Designing a minibinder against a GIY-YIG nuclease family protein

The binder covers a surface made of the target's N-terminal strand, a second stretch of strand and loop, and the end of a helix near the C-terminus. The target is a GIY-YIG nuclease family protein from the PVC group, possibly a single domain of it, and the binder has 64 residues.

Target sequence: MGIRIGRWTFQGPYTSPDSLEDRPGVYAVLDSAASQYSLLDCGESATVKTRLEAHDRADCWARTARGRVVYAALYTPNLRAPDRREIEREIREQYSPPCGDR

Starting binder: MEVREYNISDKYTGRVFAEDGVPYFELVPRDGKGRRRRFNFIVPTDATDEDFREAFERELRRAQ

Modelled complex:
């Protein structure tokens, strides 16, 4: 169980945030269509599950996805927020997700 | 890093390789004419050779 995003192996993909944990980490929101995945959004949080359950960009994910919206997480219990943001930045630069590009 | 190659069509080979741990996907003209096109696909860790071929084929059709 895993999915390669950039140079990291995330846990997932999952069809619901219920499968995630409220741990520090980097999260990825993916479009799963025709046995392929593309990145819709990426971010970091000290509480990944809660962040995804009430995310203000969920409408962007639903509107943009051509298939099913799925979720993945890279938990980083030993990293602080700036280090998690650097991981997020690298992933956003590589994949240019359509949501959250600000 | 392991390089993988796939026959995609009469005209293209698909290559998967890594640079500094980052995987890249590339469509390479078989006859050396034309441009190599590099893409970033996201794949599960249990992806099969067929999954990779399908990803390259879909990208080729989308680019046409």

Every structure and every effect on binding described here comes from computation, not experiment. Each round makes substitutions in the baseline, the best binder so far, and is compared with it.

Round 1. Problem: N40G, I42F and V43L alter one binder loop. Asn40 hydrogen-bonds to target Gln94 and touches Tyr95, Ile42 nestles among target Ile3, Ile5, Tyr37, Ser38, Leu39 and Tyr95, and Val43 pairs its backbone with target Arg4. Would these substitutions disrupt binding? Solution: Yes, severely, by prediction, and the baseline stands. No reliable bound arrangement emerges. Phenylalanine may crowd the site or glycine may loosen the loop, but their effects cannot be separated.

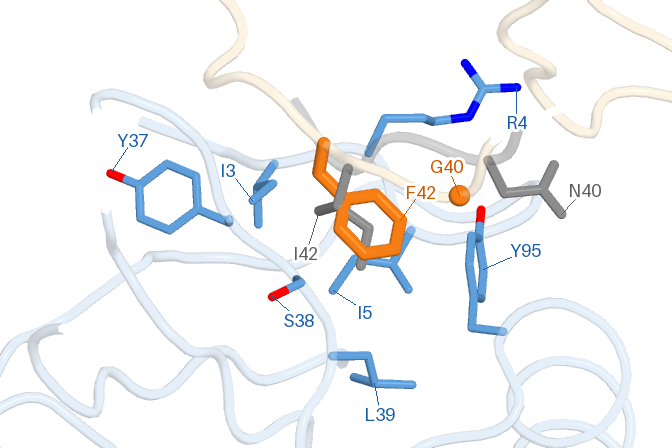
I42F and N40G near target Ile3, Ile5, Tyr37 and Tyr95, with old side chains gray, new ones orange and target residues blue. Dashes in these pictures mark polar contacts in a single prediction; only those that persist from model to model count as bonds in the text.

Round 2. Problem: A18E changes a binder strand residue with no steady target contact. I42L and V43L change the loop residues lying against the target's hydrophobic patch and Arg4 backbone, respectively. Is this variant worth pursuing? Solution: Yes, it is predicted to bind better and becomes the baseline. Glu18 forms a salt bridge with target Arg4. Leu42 contacts target Ile5, Tyr37, Ser38 and Tyr95 and pairs its backbone with Tyr37, while Leu43 trades Arg4 for target Gln36. The loop may fit better, though this round credits no single substitution.

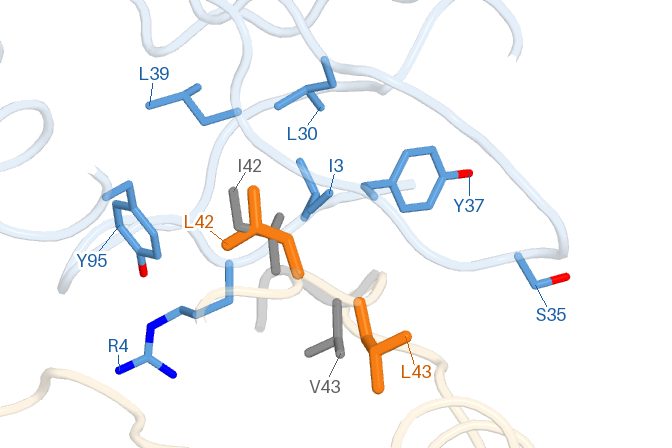
I42L and V43L with target Ile3, Arg4, Tyr37, Leu39 and Tyr95.

Round 3. Problem: E18Q, F41L and L42Y replace the binder's salt bridge partner for target Arg4, a loop ring resting on target Gln36, and the leucine in the hydrophobic patch. Should you expect a boost in binding? Solution: No, expect a steep decline, so none is kept. The model cannot place this binder with confidence. Tyrosine may be too bulky for the patch, but the other substitutions could contribute.

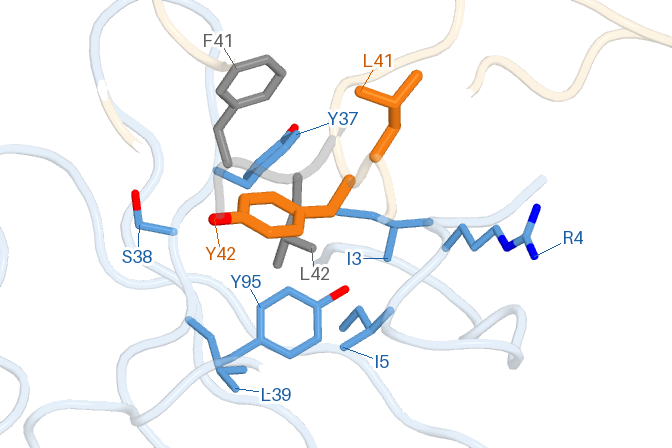
L42Y and F41L with target Ile3, Ile5, Tyr37 and Tyr95.

Round 4. Problem: P44F replaces a binder loop proline lying against target Tyr37. In the binder's helix, A55Q replaces an alanine grazing target Gln36, and R62E reverses a charge close to target Arg66. True or false: this variant would outperform the baseline. Solution: False, it is predicted to bind far worse and is dropped. Its placement is uncertain. Lost loop rigidity or crowding at position 55 might outweigh any relief of charge repulsion.

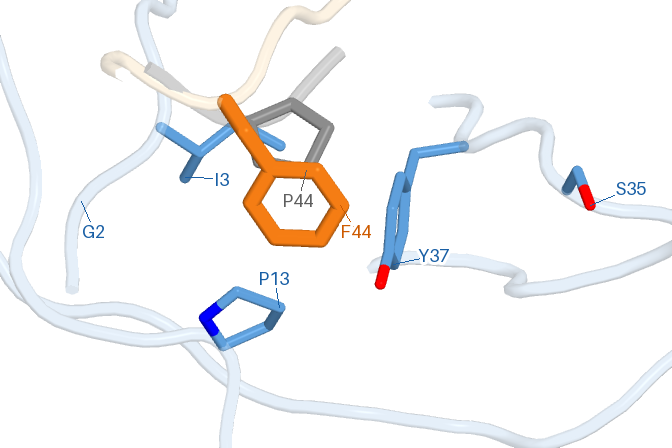
P44F with target Gly2, Ile3, Ser35 and Tyr37.

Round 5. Problem: Binder Asn40 now rests against target Tyr95. Would N40M be a gain or a loss for binding? Solution: Neither one, by prediction, and asparagine stays. Methionine touches the same ring, with small contact changes elsewhere. This contact apparently does not require an amide.

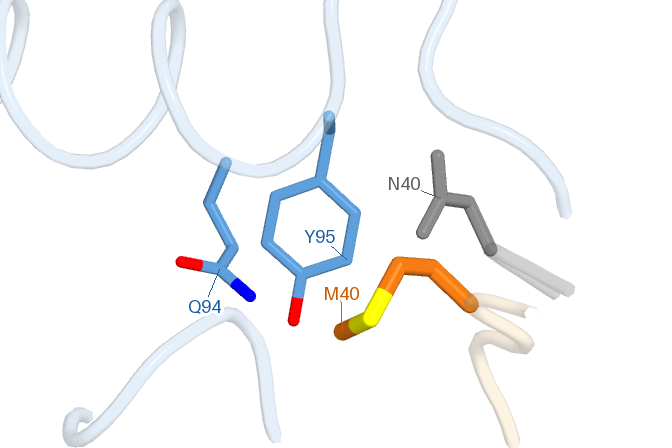
N40M with target Gln94 and Tyr95.

Round 6. Problem: Binder Gly34 lies in a loop with no steady target contact. Does G34S strengthen binding? Solution: No, computed binding stays about the same, and glycine remains. Serine also stays clear of the target, so its hydroxyl probably has nothing to offer the interface.

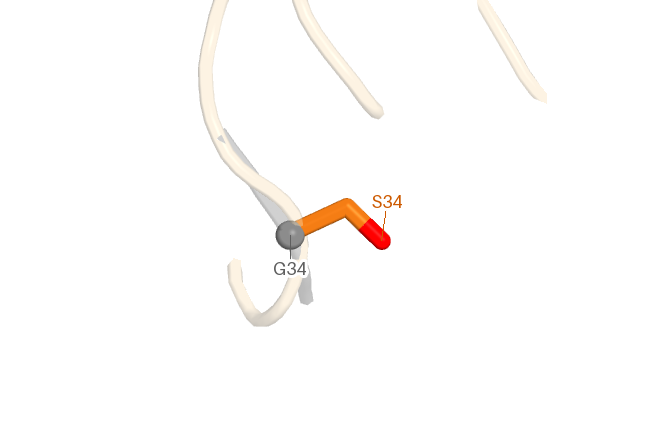
G34S, with no target residue near enough to draw.

Round 7. Problem: Binder Leu42 sits against target Ile5, Tyr37, Ser38 and Tyr95. Would L42K disrupt binding? Solution: Yes, predicted binding collapses, and leucine stays. No dependable complex is found. Burying a charged amine among largely hydrophobic neighbors is probably costly, and here the damage belongs to this position alone.

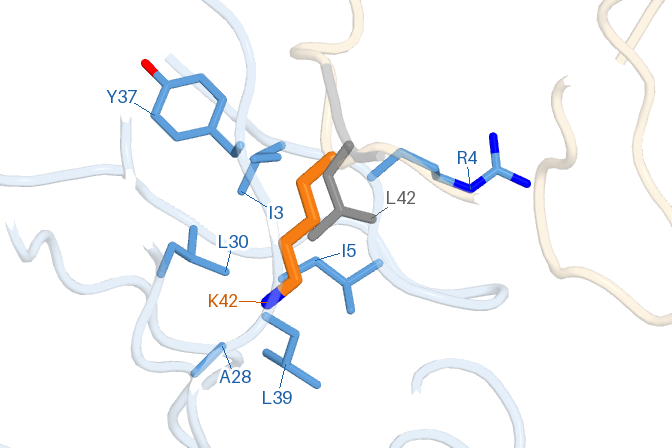
L42K, laid onto the earlier design's pose, with target Ile3, Ile5, Leu30, Tyr37 and Leu39.

Round 8. Problem: Arg58, in the binder's helix, hydrogen-bonds to target Gln36. Is R58E worth pursuing? Solution: Yes, it is predicted to bind better and becomes the baseline. Glu58 lies against target Ala34, and the backbone of binder Ala55 now hydrogen-bonds to Gln36. The shorter, acidic side chain may help the helix settle against this part of the target.

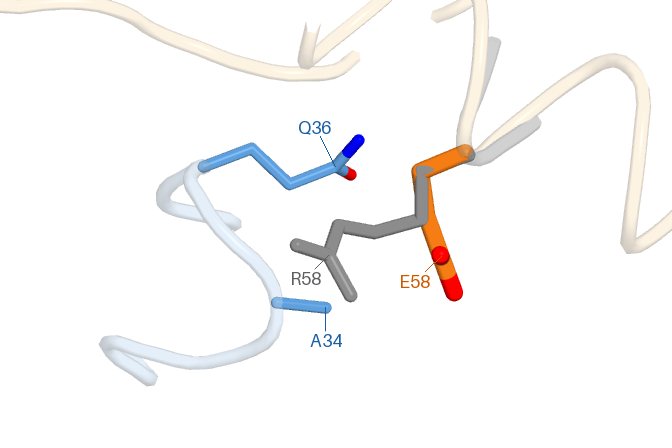
R58E with target Ala34 and Gln36.

Round 9. Problem: N40L, F41Y and T45W change the binder loop. Asn40 touches target Tyr95, Phe41 touches target Gln36, and Thr45 lies along target Gly2, Ile3 and Arg4, hydrogen-bonding to Gly2 through both backbone and side chain. Should you expect a boost? Solution: No, expect a large decline, and the baseline stands. Leu40 touches target Gln94 and Tyr95, and Tyr41 hydrogen-bonds to Gln36. Trp45 reaches target Met1 and keeps the backbone pairing but lacks threonine's hydroxyl bond. Binder Leu42 loses its Ile3 contact and Tyr37 backbone pairing, and Leu43 leaves Gln36. The substitutions together seem to unseat the loop.

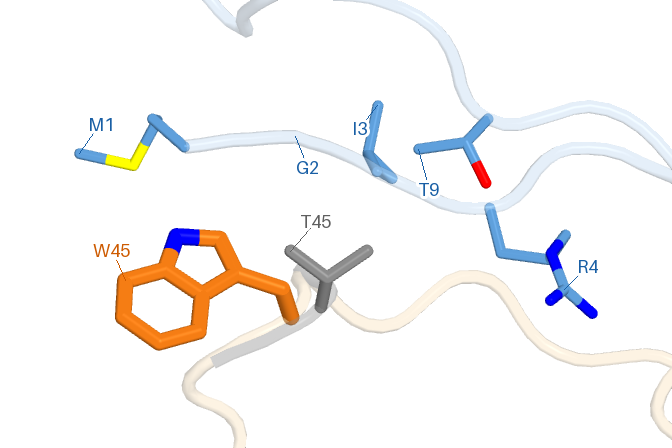
T45W with target Met1, Gly2, Ile3 and Arg4.

Round 10. Problem: Binder Asp31 is a loop residue without a steady target partner. True or false: D31A would outperform the baseline. Solution: False, the two are predicted to tie, and aspartate stays. Alanine makes no lasting contact either. Binder Tyr24 picks up a contact with target Gln94, to no evident benefit.

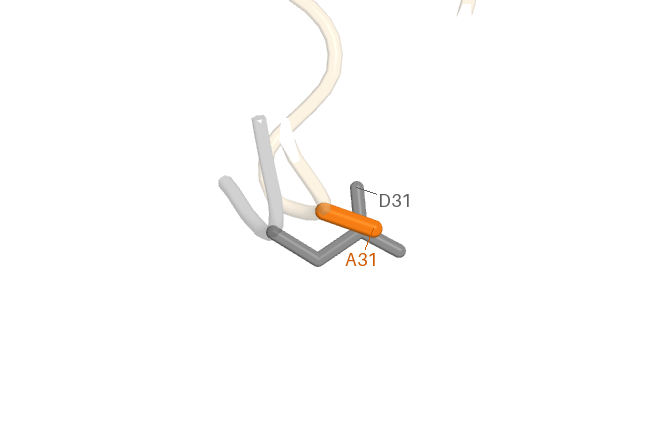
D31A, with no target residue within drawing range.

Round 11. Problem: Binder Glu18 forms a salt bridge with target Arg4. Would E18Q alone be a gain or a loss? Solution: Neither one, in the model, and glutamate is retained. Gln18 has no steady contact, so the bridge seems dispensable, perhaps because water competes for both charges. This points toward the loop substitutions as the main influences in rounds 2 and 3.

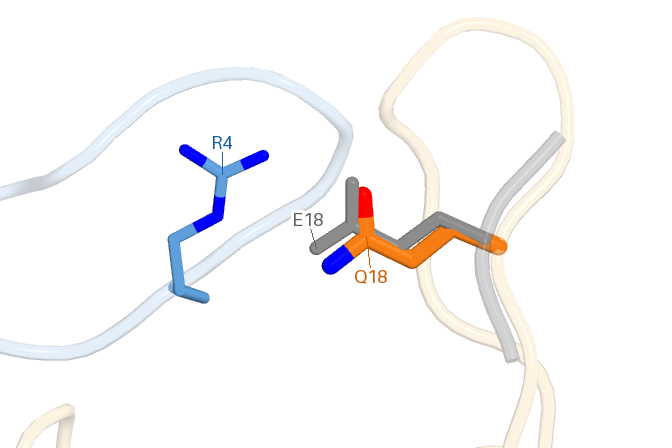
E18Q with target Arg4.

Round 12. Problem: The ring of binder Phe41 rests on target Gln36. Does F41N strengthen binding? Solution: No, predicted binding gets weaker, and phenylalanine stays. Asparagine only brushes target Gln36 and Tyr37. Binder Leu43 and Glu59 lose their contacts with Gln36, although Glu58 gains one. A large nonpolar side chain probably helps organize the packing there.

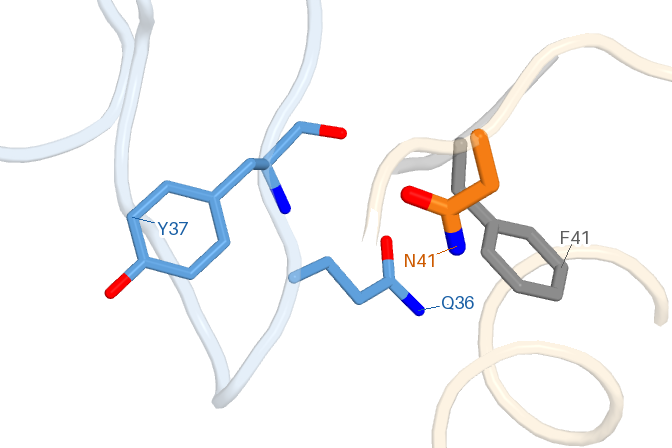
F41N with target Gln36 and Tyr37.

Round 13. Problem: Binder Glu58 lies against target Ala34. Would E58Q disrupt binding? Solution: Yes, modelled binding weakens, so glutamate stays. Glutamine still touches Ala34, but the backbone hydrogen bond from binder Ala55 to target Gln36 disappears. Since glutamate beats both arginine and the similarly sized glutamine, negative charge seems to matter, although no salt bridge with the target explains why.

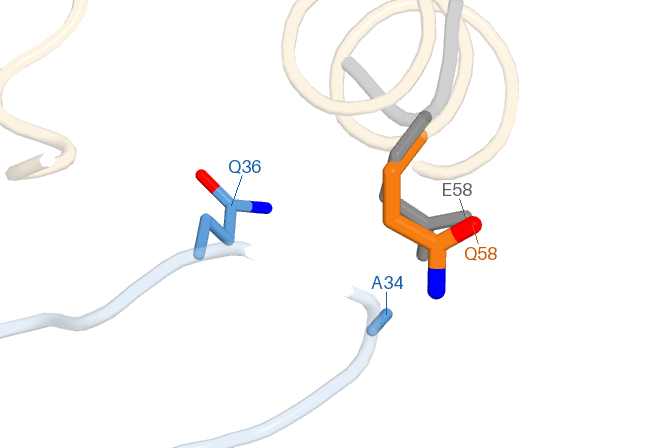
E58Q with target Ala34 and Gln36.

Round 14. Problem: Phe25, on the binder's third strand, has no steady target contact. Is F25K worth pursuing? Solution: Yes, it is predicted to bind better and becomes the baseline. Lysine has no steady contact either, but nearby residues rearrange. The backbones of binder Asp20 and Pro23 hydrogen-bond to target Arg7 and Gln94, respectively, and Pro23 replaces Val22 against target Gly6. The benefit is probably indirect, through the positioning of this strand and its adjoining turn.

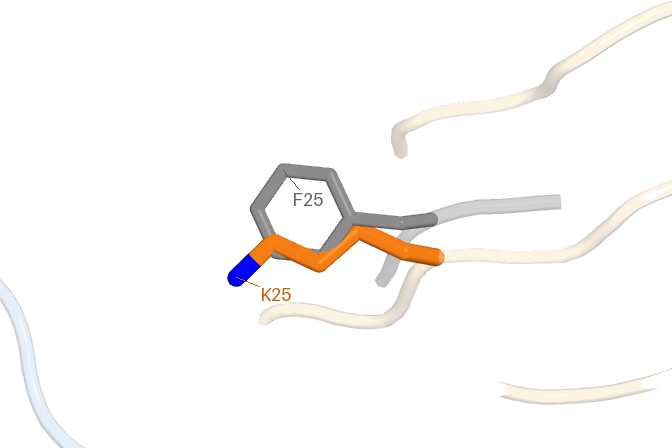
F25K, with no target residue close enough to show.

Round 15. Problem: Glu59, in the binder's helix, now only skims target Gln36. Should you expect E59Q to boost binding? Solution: No, expect no real change, and the baseline stands. Gln59 hydrogen-bonds to Gln36, but that may simply replace an equally good bond to water.

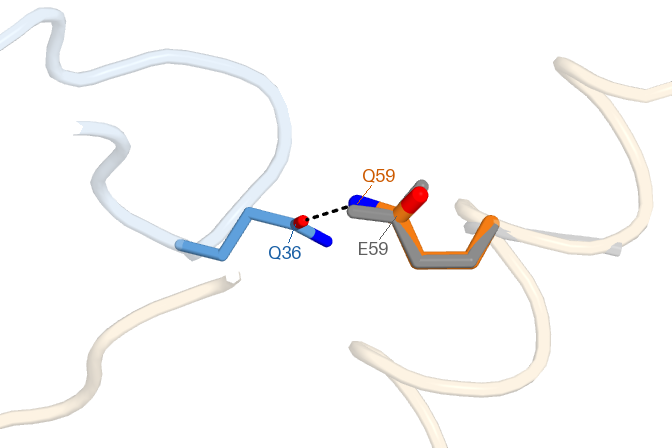
E59Q with target Gln36.

Round 16. Problem: Binder Leu43 leans on target Gln36, and L43V restores the starting residue. True or false: this variant would outperform the baseline. Solution: False, it is predicted to underperform, and leucine stays. Valine only grazes target Ile3 and Arg4, and a new hydrogen bond from binder Glu54 to target Ser35 does not compensate. Leucine's longer reach probably suits Gln36, which supports a role for V43L in round 2.

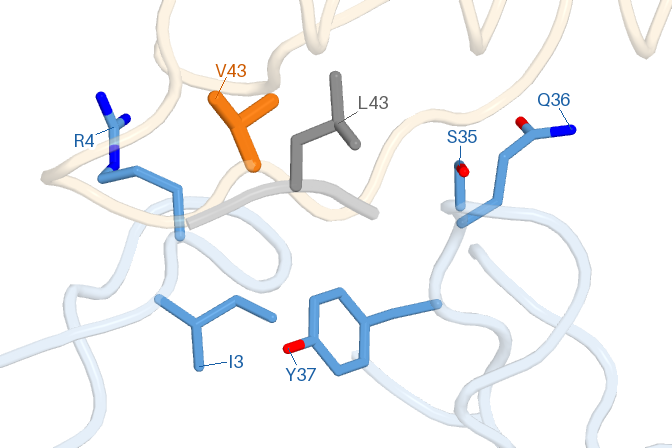
L43V with target Ile3, Arg4, Gln36 and Tyr37.

Round 17. Problem: Binder Gly21, in a loop, hydrogen-bonds through its backbone to target Arg4. Would G21F be a gain or a loss? Solution: Neither one, by prediction, and glycine stays. Phenylalanine preserves that bond and lies against target Arg7, but binder Asp20 loses its backbone bond to Arg7. The changes may cancel.

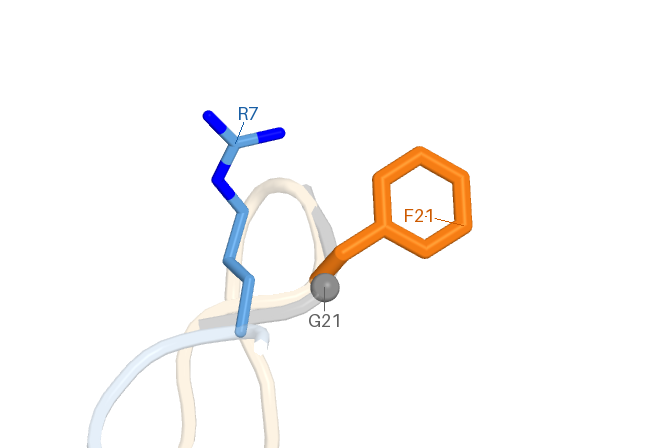
G21F with target Arg7.

Round 18. Problem: Binder Phe39 sits in the loop just before Asn40 and has no steady target contact. Does F39L strengthen binding? Solution: Yes, predicted binding strengthens, and this becomes the baseline. The new leucine also makes no steady contact, and a hydrogen bond from binder Asn40 to the backbone of target Gln94, which comes and goes between designs, is lost. The contacts do not explain the gain.

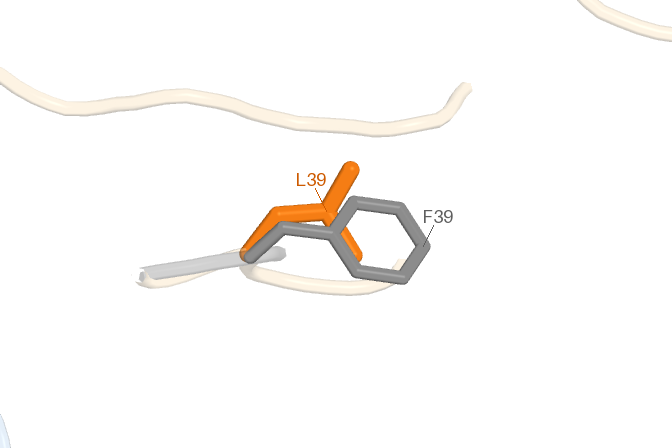
F39L, with no target residue near enough to include.

Round 19. Problem: Binder Asp31 still lacks a steady target contact, but the baseline now carries F25K and F39L. Would D31A disrupt binding here? Solution: No, predicted binding looks undisturbed, and aspartate is retained. Alanine again stays away from the target, suggesting that this position matters little in either setting.

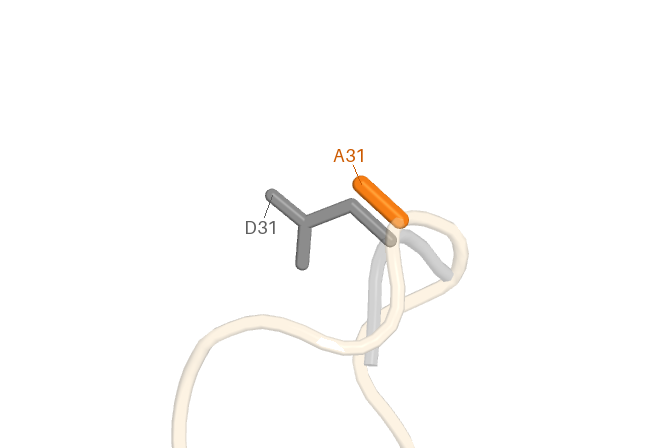
D31A, with no target residue close enough to draw.

The best design overall is the round 18 variant, carrying A18E, F25K, F39L, I42L, V43L and R58E. It is predicted to bind far better than the starting binder, with a confidently modelled interface.

Final binder: MEVREYNISDKYTGRVFEEDGVPYKELVPRDGKGRRRRLNFLLPTDATDEDFREAFEEELRRAQ

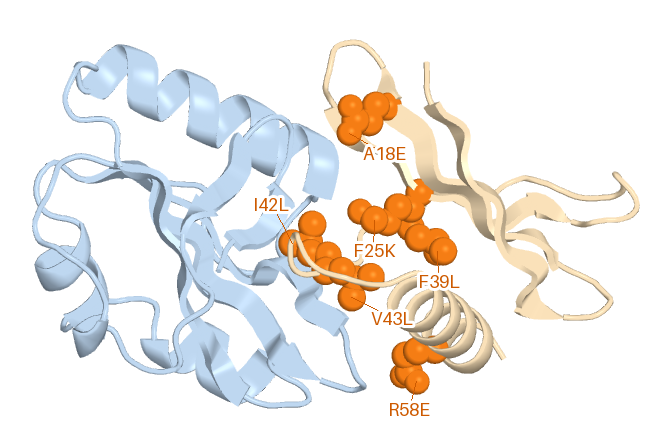
The whole final complex, with the target pale blue, the binder pale orange and side chains that differ from the start as orange spheres.

What this target wants, according to the predictions, is chiefly a well-seated loop at binder positions 41 to 45. They favor an aliphatic side chain at 42, where leucine meets target Ile3, Ile5, Tyr37 and Tyr95. Against target Gln36, they prefer phenylalanine to asparagine at 41 and leucine to valine at 43. Binder Pro44 rests on target Tyr37 and Thr45 hydrogen-bonds to target Gly2, and both seem worth keeping, though neither is tested alone.

Beyond that stretch, the predictions favor glutamate at binder position 58, beside target Ala34, and lysine at 25 and leucine at 39, both apparently acting indirectly. The substitutions tried singly at 18, 21, 31, 34, 40 and 59 make little difference, so an extra salt bridge or hydrogen bond is no assurance of a predicted gain. Above all, the predictions argue against lysine at 42. Aromatic rings at 42, 44 or 45 also deserve caution, although the evidence against them comes only from combined substitutions.